# Minibinder design against a DUF1499 domain-containing protein

The target is a DUF1499 domain-containing protein from Gammaproteobacteria, and the starting design is a helical minibinder of 66 residues. Every structure and binding outcome described here is computed rather than measured.

Target sequence: MSTDAGSPQLRPCPRKPNCVSSKGRGKQYIEPLPGDEGTWERLPGVLEALSGVRIVEQTAETIRAEARTRVLRFVDDLDFVRDPEQGVIQVRSASRLGYSDLGVNRRRLETVRSELAKD

Starting design: QNFPGLSPEEQIIAMAIQFFNEKDLNKMRDILYSARRYVIEKIEDEELKSDFLDELAEYFEAVENQ

Modelled complex:
Amino acid sequence: MSTDAGSPQLRPCPRKPNCVSSKGRGKQYIEPLPGDEGTWERLPGVLEALSGVRIVEQTAETIRAEARTRVLRFVDDLDFVRDPEQGVIQVRSASRLGYSDLGVNRRRLETVRSELAKD
Amino acid sequence: QNFPGLSPEEQIIAMAIQFFNEKDLNKMRDILYSARRYVIEKIEDEELKSDFLDELAEYFEAVENQ
């Protein structure tokens, strides 16, 4: 995640099939999350409940988390940025290493979306 | 593949790095089979062996869903 002129923004996806983003195009695109206050307030709890996921930075408008595997210790970066003008939470999930993530980053964000939709 | 001078744990990690850099699904699958066989044969600690096998199973599932 990068911050530009005092307004936080998502880092772009590299051109590899191991990144999805709500600001991405084509196969890297994923829908943003609903941006209501209740969803934002519940998001940290949903993330911390996921196996291997730890929040590493949190502000009023941003959350950054890391997903790590147990023994092989690969890291995926998750970024969430509130976008009140569009009424959504912009999202990005990307692997640090490798070429393909075999859909893991998309599936993880869809799990987050599903958990947020409960109640 | 066998990388000289690595501990068994390091060898499995090197195979996993090869897996994530491979673009051919059949070769990816072959690497997973080799890694699983290596874990079964070389990791003596049962808890560690189980942890490696569980993580490899996730990669097998991911490849089969492609």

The binder sits against two target loops. Its I13, A16 and I17 in helix 1 and D51, F52, E55 and Y59 in helix 3 gather around the loop carrying target T69, V71, L72 and F74. Binder F20 bridges to the second loop, touching F74 and forming a backbone hydrogen bond with Y99. Binder K23 lies against Y99, while F19, M28, A62 and Q66 surround L102.

Below, residues numbered up to 66 are the binder's and higher numbers are the target's. Each step mutates the parent, meaning the best design so far, and is compared with it.

Step 1. Two mutations in helix 3, F to M at position 52 and Y to V at position 59, replace aromatic residues that touch target L72 and, for F52, also V71. The result is a predicted loss, with no reliable pose. Removing both rings may leave L72 poorly covered, but their effects cannot be separated.

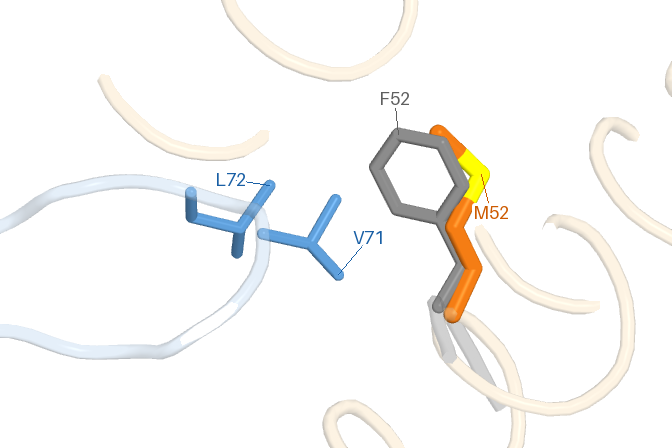
F to M at position 52 near target V71 and L72, with the old side chain gray, the new one orange and target residues blue. Only one of the repeated predictions is pictured each time, with dashes for its possible hydrogen bonds; only those that persist from model to model count as bonds in the text.

Step 2. Helix 3 takes D to N at position 51, beside target V71, and A to W at position 62, beside L102. The prediction is essentially unchanged, so the parent stays. N51 keeps its contact, and W62 lies against L102 and hydrogen bonds to its backbone. Binder F20 adds contacts with S100 and L102 while Q66 loses L102, perhaps an even trade.

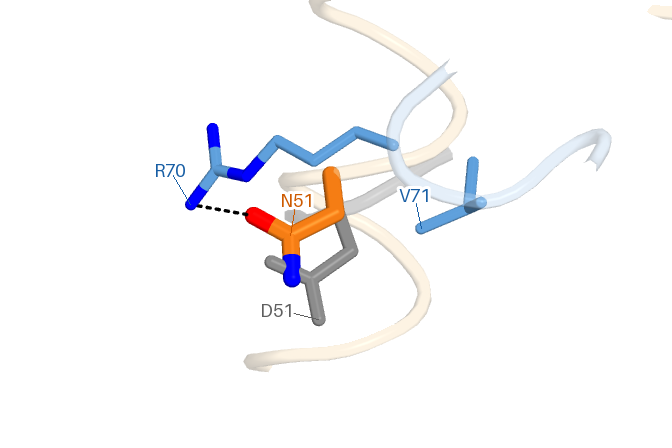
D to N at position 51, with target R70 and V71.

Step 3. D to E at position 51 lengthens the acid that rests on target V71. The variant comes out level in the prediction and is not kept. E51 touches the same valine, suggesting that the extra length is tolerated but finds nothing useful.

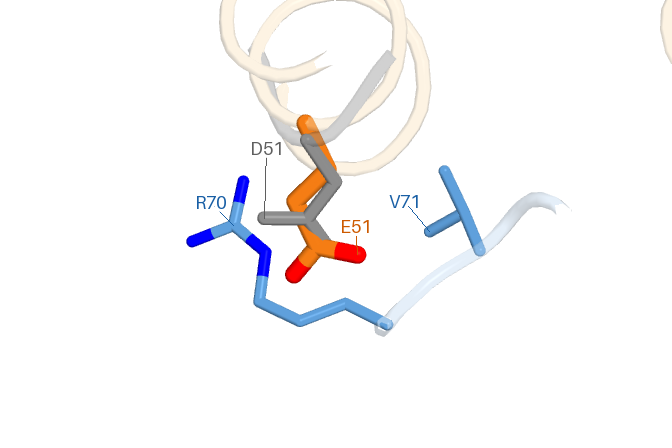
D to E at position 51, beside target R70 and V71.

Step 4. F to L at position 52 exchanges the ring against target V71 and L72 for a branched side chain. The calculation has no clear preference, and the parent stands. L52 retains both contacts, although binder I13 and A16 lose L72. Hydrophobic packing here apparently does not require an aromatic ring.

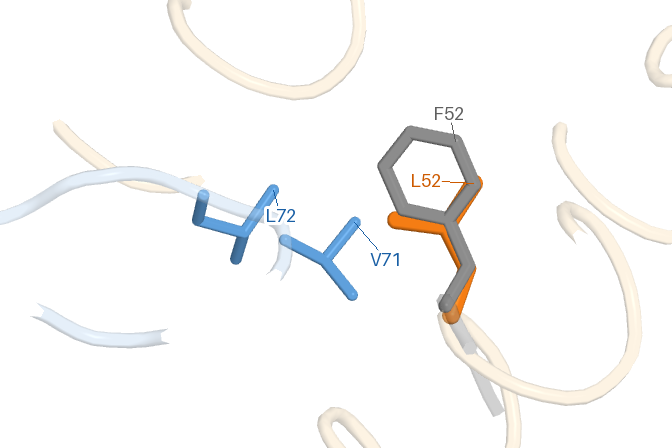
F to L at position 52, with target V71 and L72.

Step 5. E to Y at position 55 replaces a helix 3 glutamate that touches target T69, V71 and L72 and hydrogen bonds to T69 and the V71 backbone. The mutation is predicted to impair binding, and no dependable pose emerges. A bulky phenol probably cannot reproduce the carboxylate's hydrogen bonds to this loop.

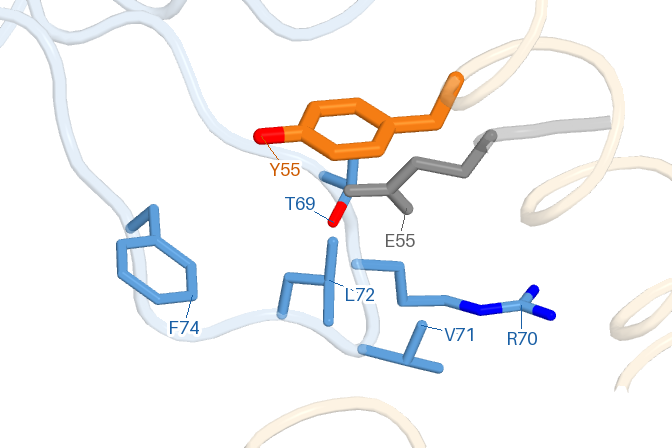
E to Y at position 55, with target T69, R70, V71, L72 and F74.

Step 6. I to E at position 43 alters a binder loop residue that has no stable contact with the target. The variant is disfavored by the calculation and its placement is uncertain. Interface contacts do not explain this, though a charge in place of isoleucine might disturb the binder's own fold.

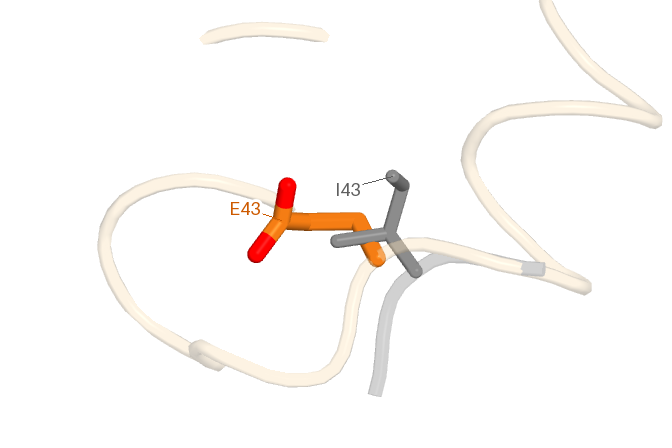
I to E at position 43, with no target residue near enough to draw.

Step 7. A to F at position 16 enlarges a helix 1 residue touching target L72 and F74. Predicted binding hardly moves, and the parent stays. F16 keeps both partners and binder F20 gains a backbone hydrogen bond with S100, but I13 and Y59 lose L72. The ring may simply take over packing that its neighbors supplied.

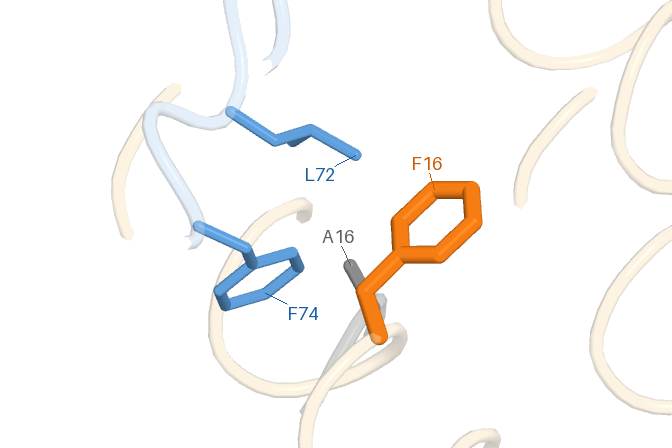
A to F at position 16, beside target L72 and F74.

Step 8. A to L at position 62 extends the small helix 3 side chain next to target L102. The modelled interaction gets stronger, and this becomes the parent. L62 reaches V104 as well as L102, while binder F20 adds the S100 backbone bond and N21 touches G98. The wider hydrophobic contact is the likelier cause, since the S100 bond also appears in steps 2 and 7 without benefit.

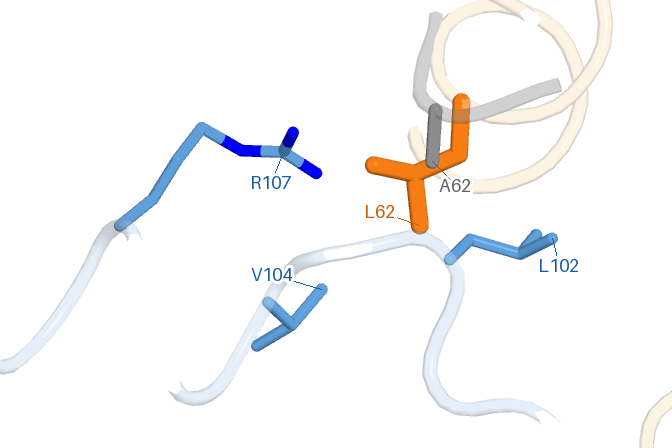
A to L at position 62, with target L102, V104 and R107.

Step 9. K to M at position 23 changes the loop residue lying on target Y99, and E to M at position 55 replaces the glutamate bonded to T69 and the V71 backbone. A large predicted loss follows, and the complex has no trustworthy pose. Methionine cannot match the glutamate's hydrogen bonding, a plausible cause, though position 23 may contribute.

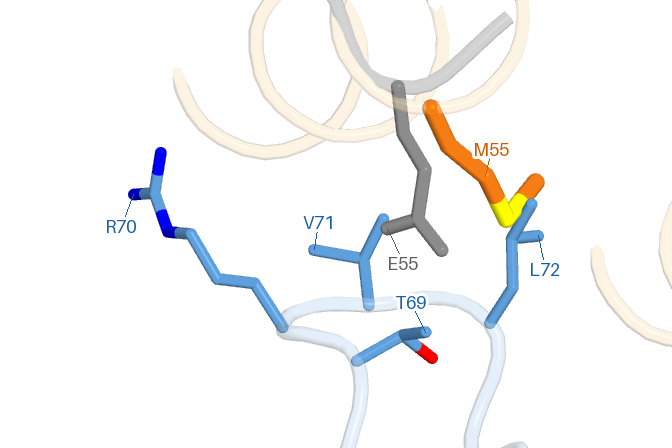
E to M at position 55, with the variant laid onto the parent's pose beside target T69, R70, V71 and L72.

Step 10. A to G at position 16 removes the methyl group facing target L72 and F74. The variant roughly ties with the parent in the prediction and is set aside. G16 only grazes F74, and the F20 bond to S100 and the N21 contact with G98 disappear. These contacts seem to count for little.

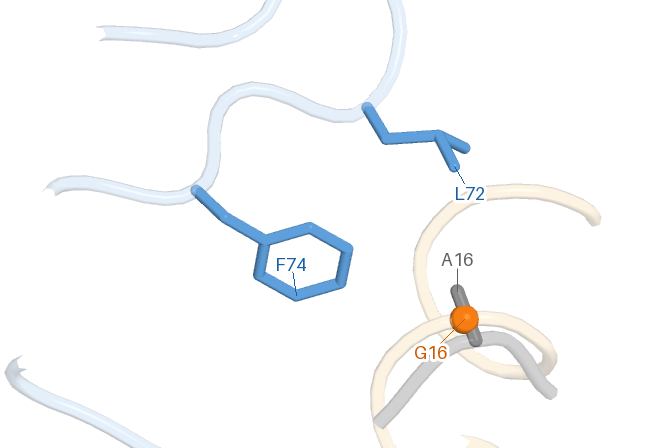
A to G at position 16, with target L72 and F74.

Step 11. F to K at position 20 replaces the helix 1 ring that lies on target F74, at a residue whose backbone bonds to Y99 and S100. The predicted gain is large, and the mutation is carried forward. K20 keeps F74 and the Y99 bond and now reaches L97. Binder E55 gives up its hydrogen bond to T69 but gains packing and a backbone bond with R70. Lysine's long, flexible chain may fit between the loops better than a rigid ring, letting E55 settle differently.

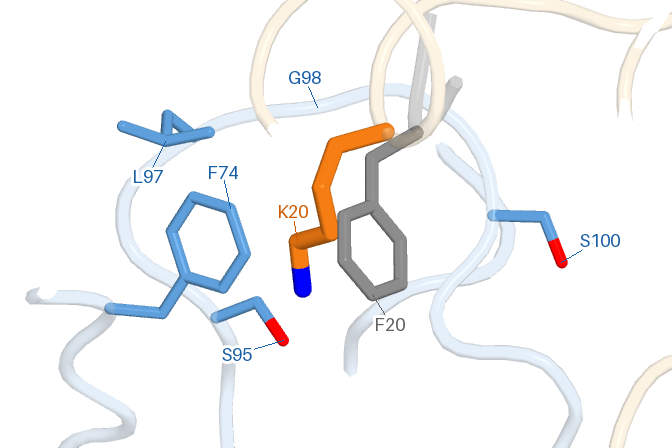
F to K at position 20, with target F74, S95, L97, G98 and S100.

Step 12. K to R at position 23 keeps a positive charge against target Y99. The modelled interaction is about as strong as before, so the parent is retained. R23 still lies on Y99, while binder F19 loses L102. Either long, basic side chain appears to suit the tyrosine.

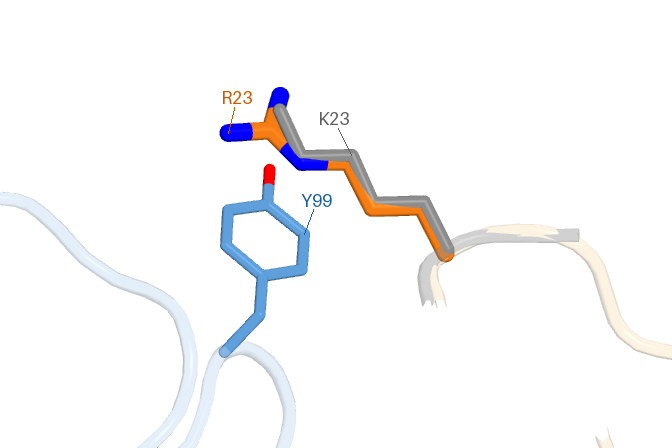
K to R at position 23, beside target Y99.

Step 13. I to W at position 13 changes a helix 1 residue touching target L72 and R73. With it, E to W at position 55 replaces the glutamate bonded to the backbone of R70, V71 and L72. The pair comes out far behind in the prediction. Each tryptophan touches only L72, binder K20 loses L97, and Y59 loses L72 and F74. Lost hydrogen bonds and crowding are both plausible causes, and neither mutation is isolated.

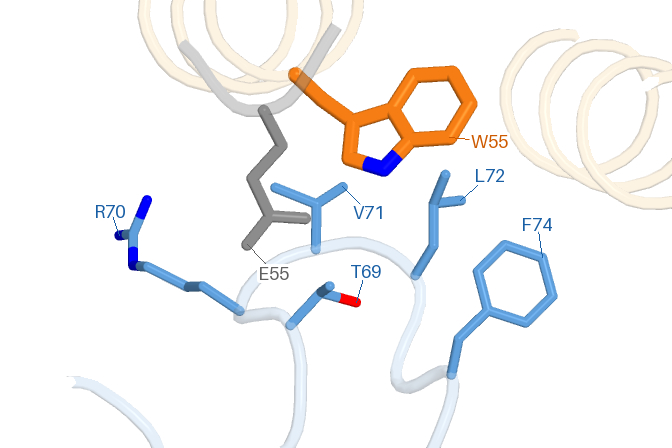
E to W at position 55, with target T69, R70, V71, L72 and F74.

Step 14. A to E at position 16, against target L72 and F74, accompanies K to Q at position 23, against Y99. The calculation strongly disfavors the pair and gives no reliable pose. Burying an acid against hydrophobic residues is probably costly, but the lost charge at position 23 could also matter.

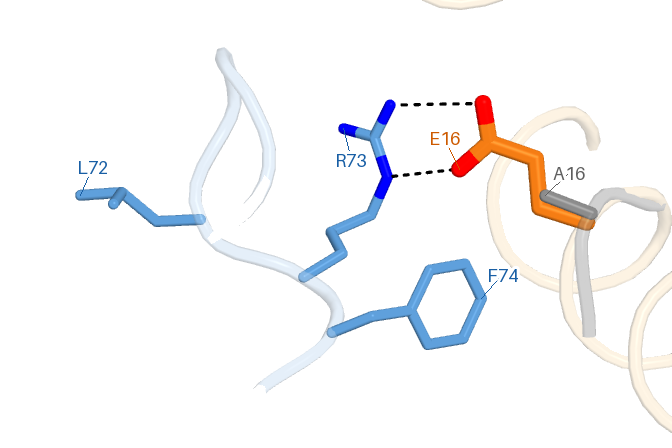
A to E at position 16, with target L72, R73 and F74.

Step 15. E to R at position 55 reverses the charge facing the backbone of target R70 to L72, and Q to E at position 66 alters the terminal residue touching L102. Together they are predicted to impair binding severely, leaving the pose unresolved. Arginine cannot accept hydrogen bonds as glutamate does and may be repelled by target R70. The share due to E66 is unknown.

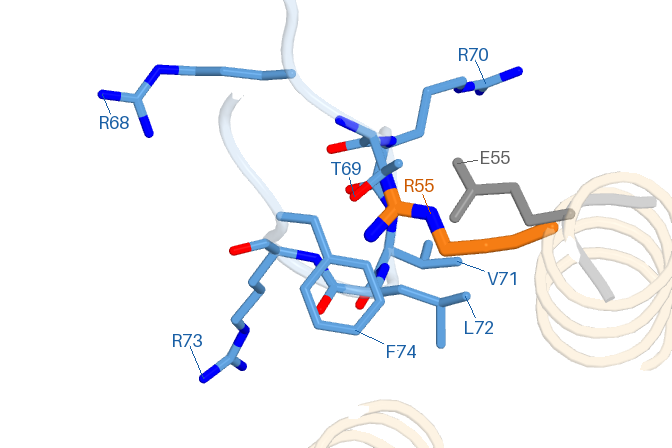
E to R at position 55, with the variant laid onto the parent's pose along target R68 to F74.

Step 16. Helix 3 takes K to R at position 49, which has no lasting target contact, and Y to L at position 59, which touches target L72 and F74. The variant comes out ahead in the prediction, and both mutations enter the parent. R49 remains off the interface and L59 keeps both partners, while binder I17 loses F74, F19 loses L102 and K20 loses L97. Leucine may fit more snugly, but the contacts do not explain the gain, and neither mutation can take sole credit.

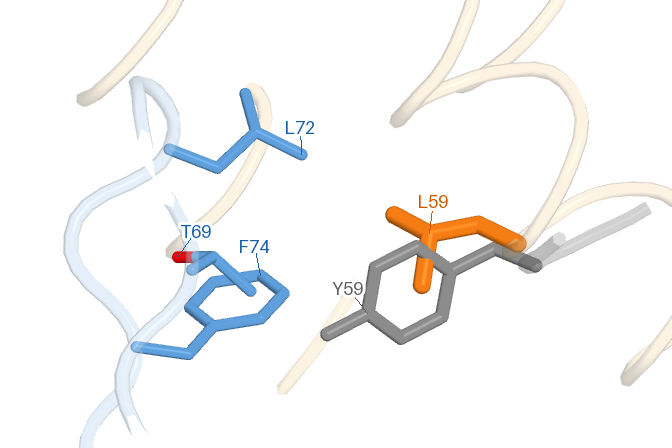
Y to L at position 59, with target T69, L72 and F74.

Step 17. E to N at position 55 puts a shorter, neutral side chain in place of the glutamate spanning target T69 to L72. The modelled interaction gets much weaker. N55 still bonds to the backbone of V71 and L72 but loses T69 and R70, although binder D51 now touches R70. Polarity alone seems insufficient, and glutamate's reach, charge or both probably matter.

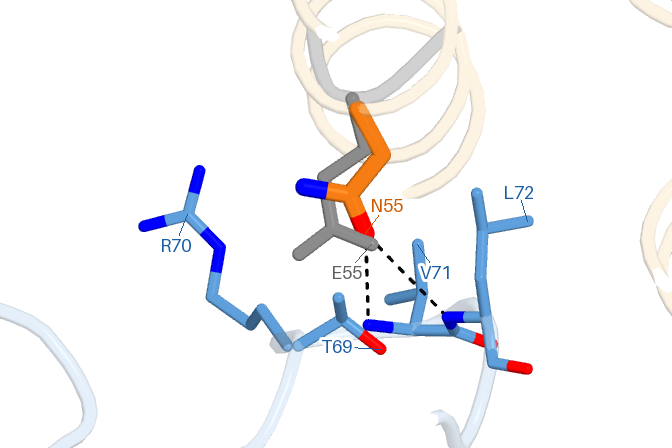
E to N at position 55, with target T69, R70, V71 and L72.

Step 18. A to G at position 16 again removes the methyl against target L72 and F74, now in the current parent. Predicted binding shows no real change, and alanine stays. G16 just brushes F74, and binder E55 no longer packs against R70. As in step 10, the methyl appears dispensable.

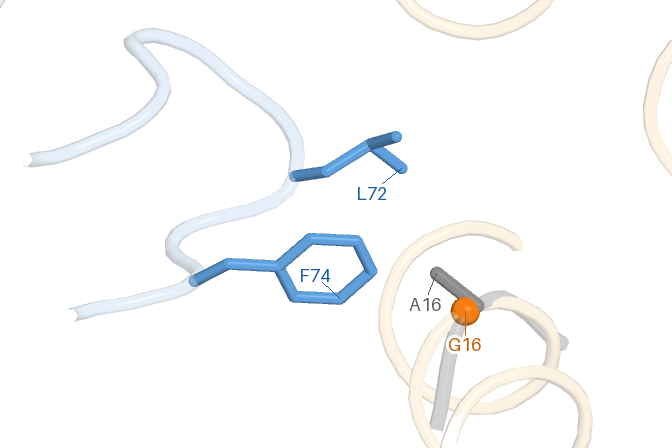
A to G at position 16, beside target L72 and F74.

The best design is the one from step 16, carrying K20, R49, L59 and L62. It has a confidently modelled interface and a large predicted gain over the start.

Final design: QNFPGLSPEEQIIAMAIQFKNEKDLNKMRDILYSARRYVIEKIEDEELRSDFLDELAELFELVENQ

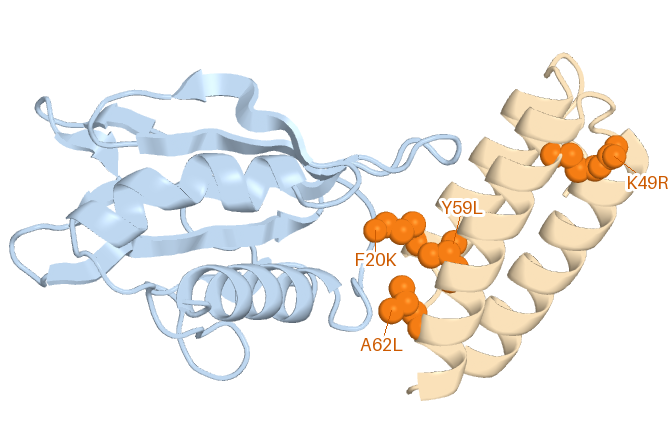
The whole final complex, with the target pale blue, the binder pale orange and the side chains that differ from the start as orange spheres.

## What the target wants from a binder

The predictions favor glutamate at binder position 55, hydrogen bonded to the backbone of target R70, V71 and L72. Every variant replacing it falls behind, including the single mutations to Y and N. Nearby, D51 forms a salt bridge with R70 in the final model, though earlier parents tolerate other residues there.

Around target V71, L72 and F74, the calculation favors a hydrophobic surface, supplied by binder I13, A16, F52 and L59. Leucine also serves at position 52, and position 16 accepts G or F without predicted benefit. At the second loop, the favored residues are lysine at position 20, lying on F74 with its backbone bonded to Y99, a long basic side chain at 23, and leucine at 62 to cover L102 and V104.

The predictions argue against replacing E55 or putting an acid at position 43, away from the interface. Less certainly, since the evidence comes from paired mutations, they also disfavor an acid at 16, a neutral residue at 23, and M52 together with V59.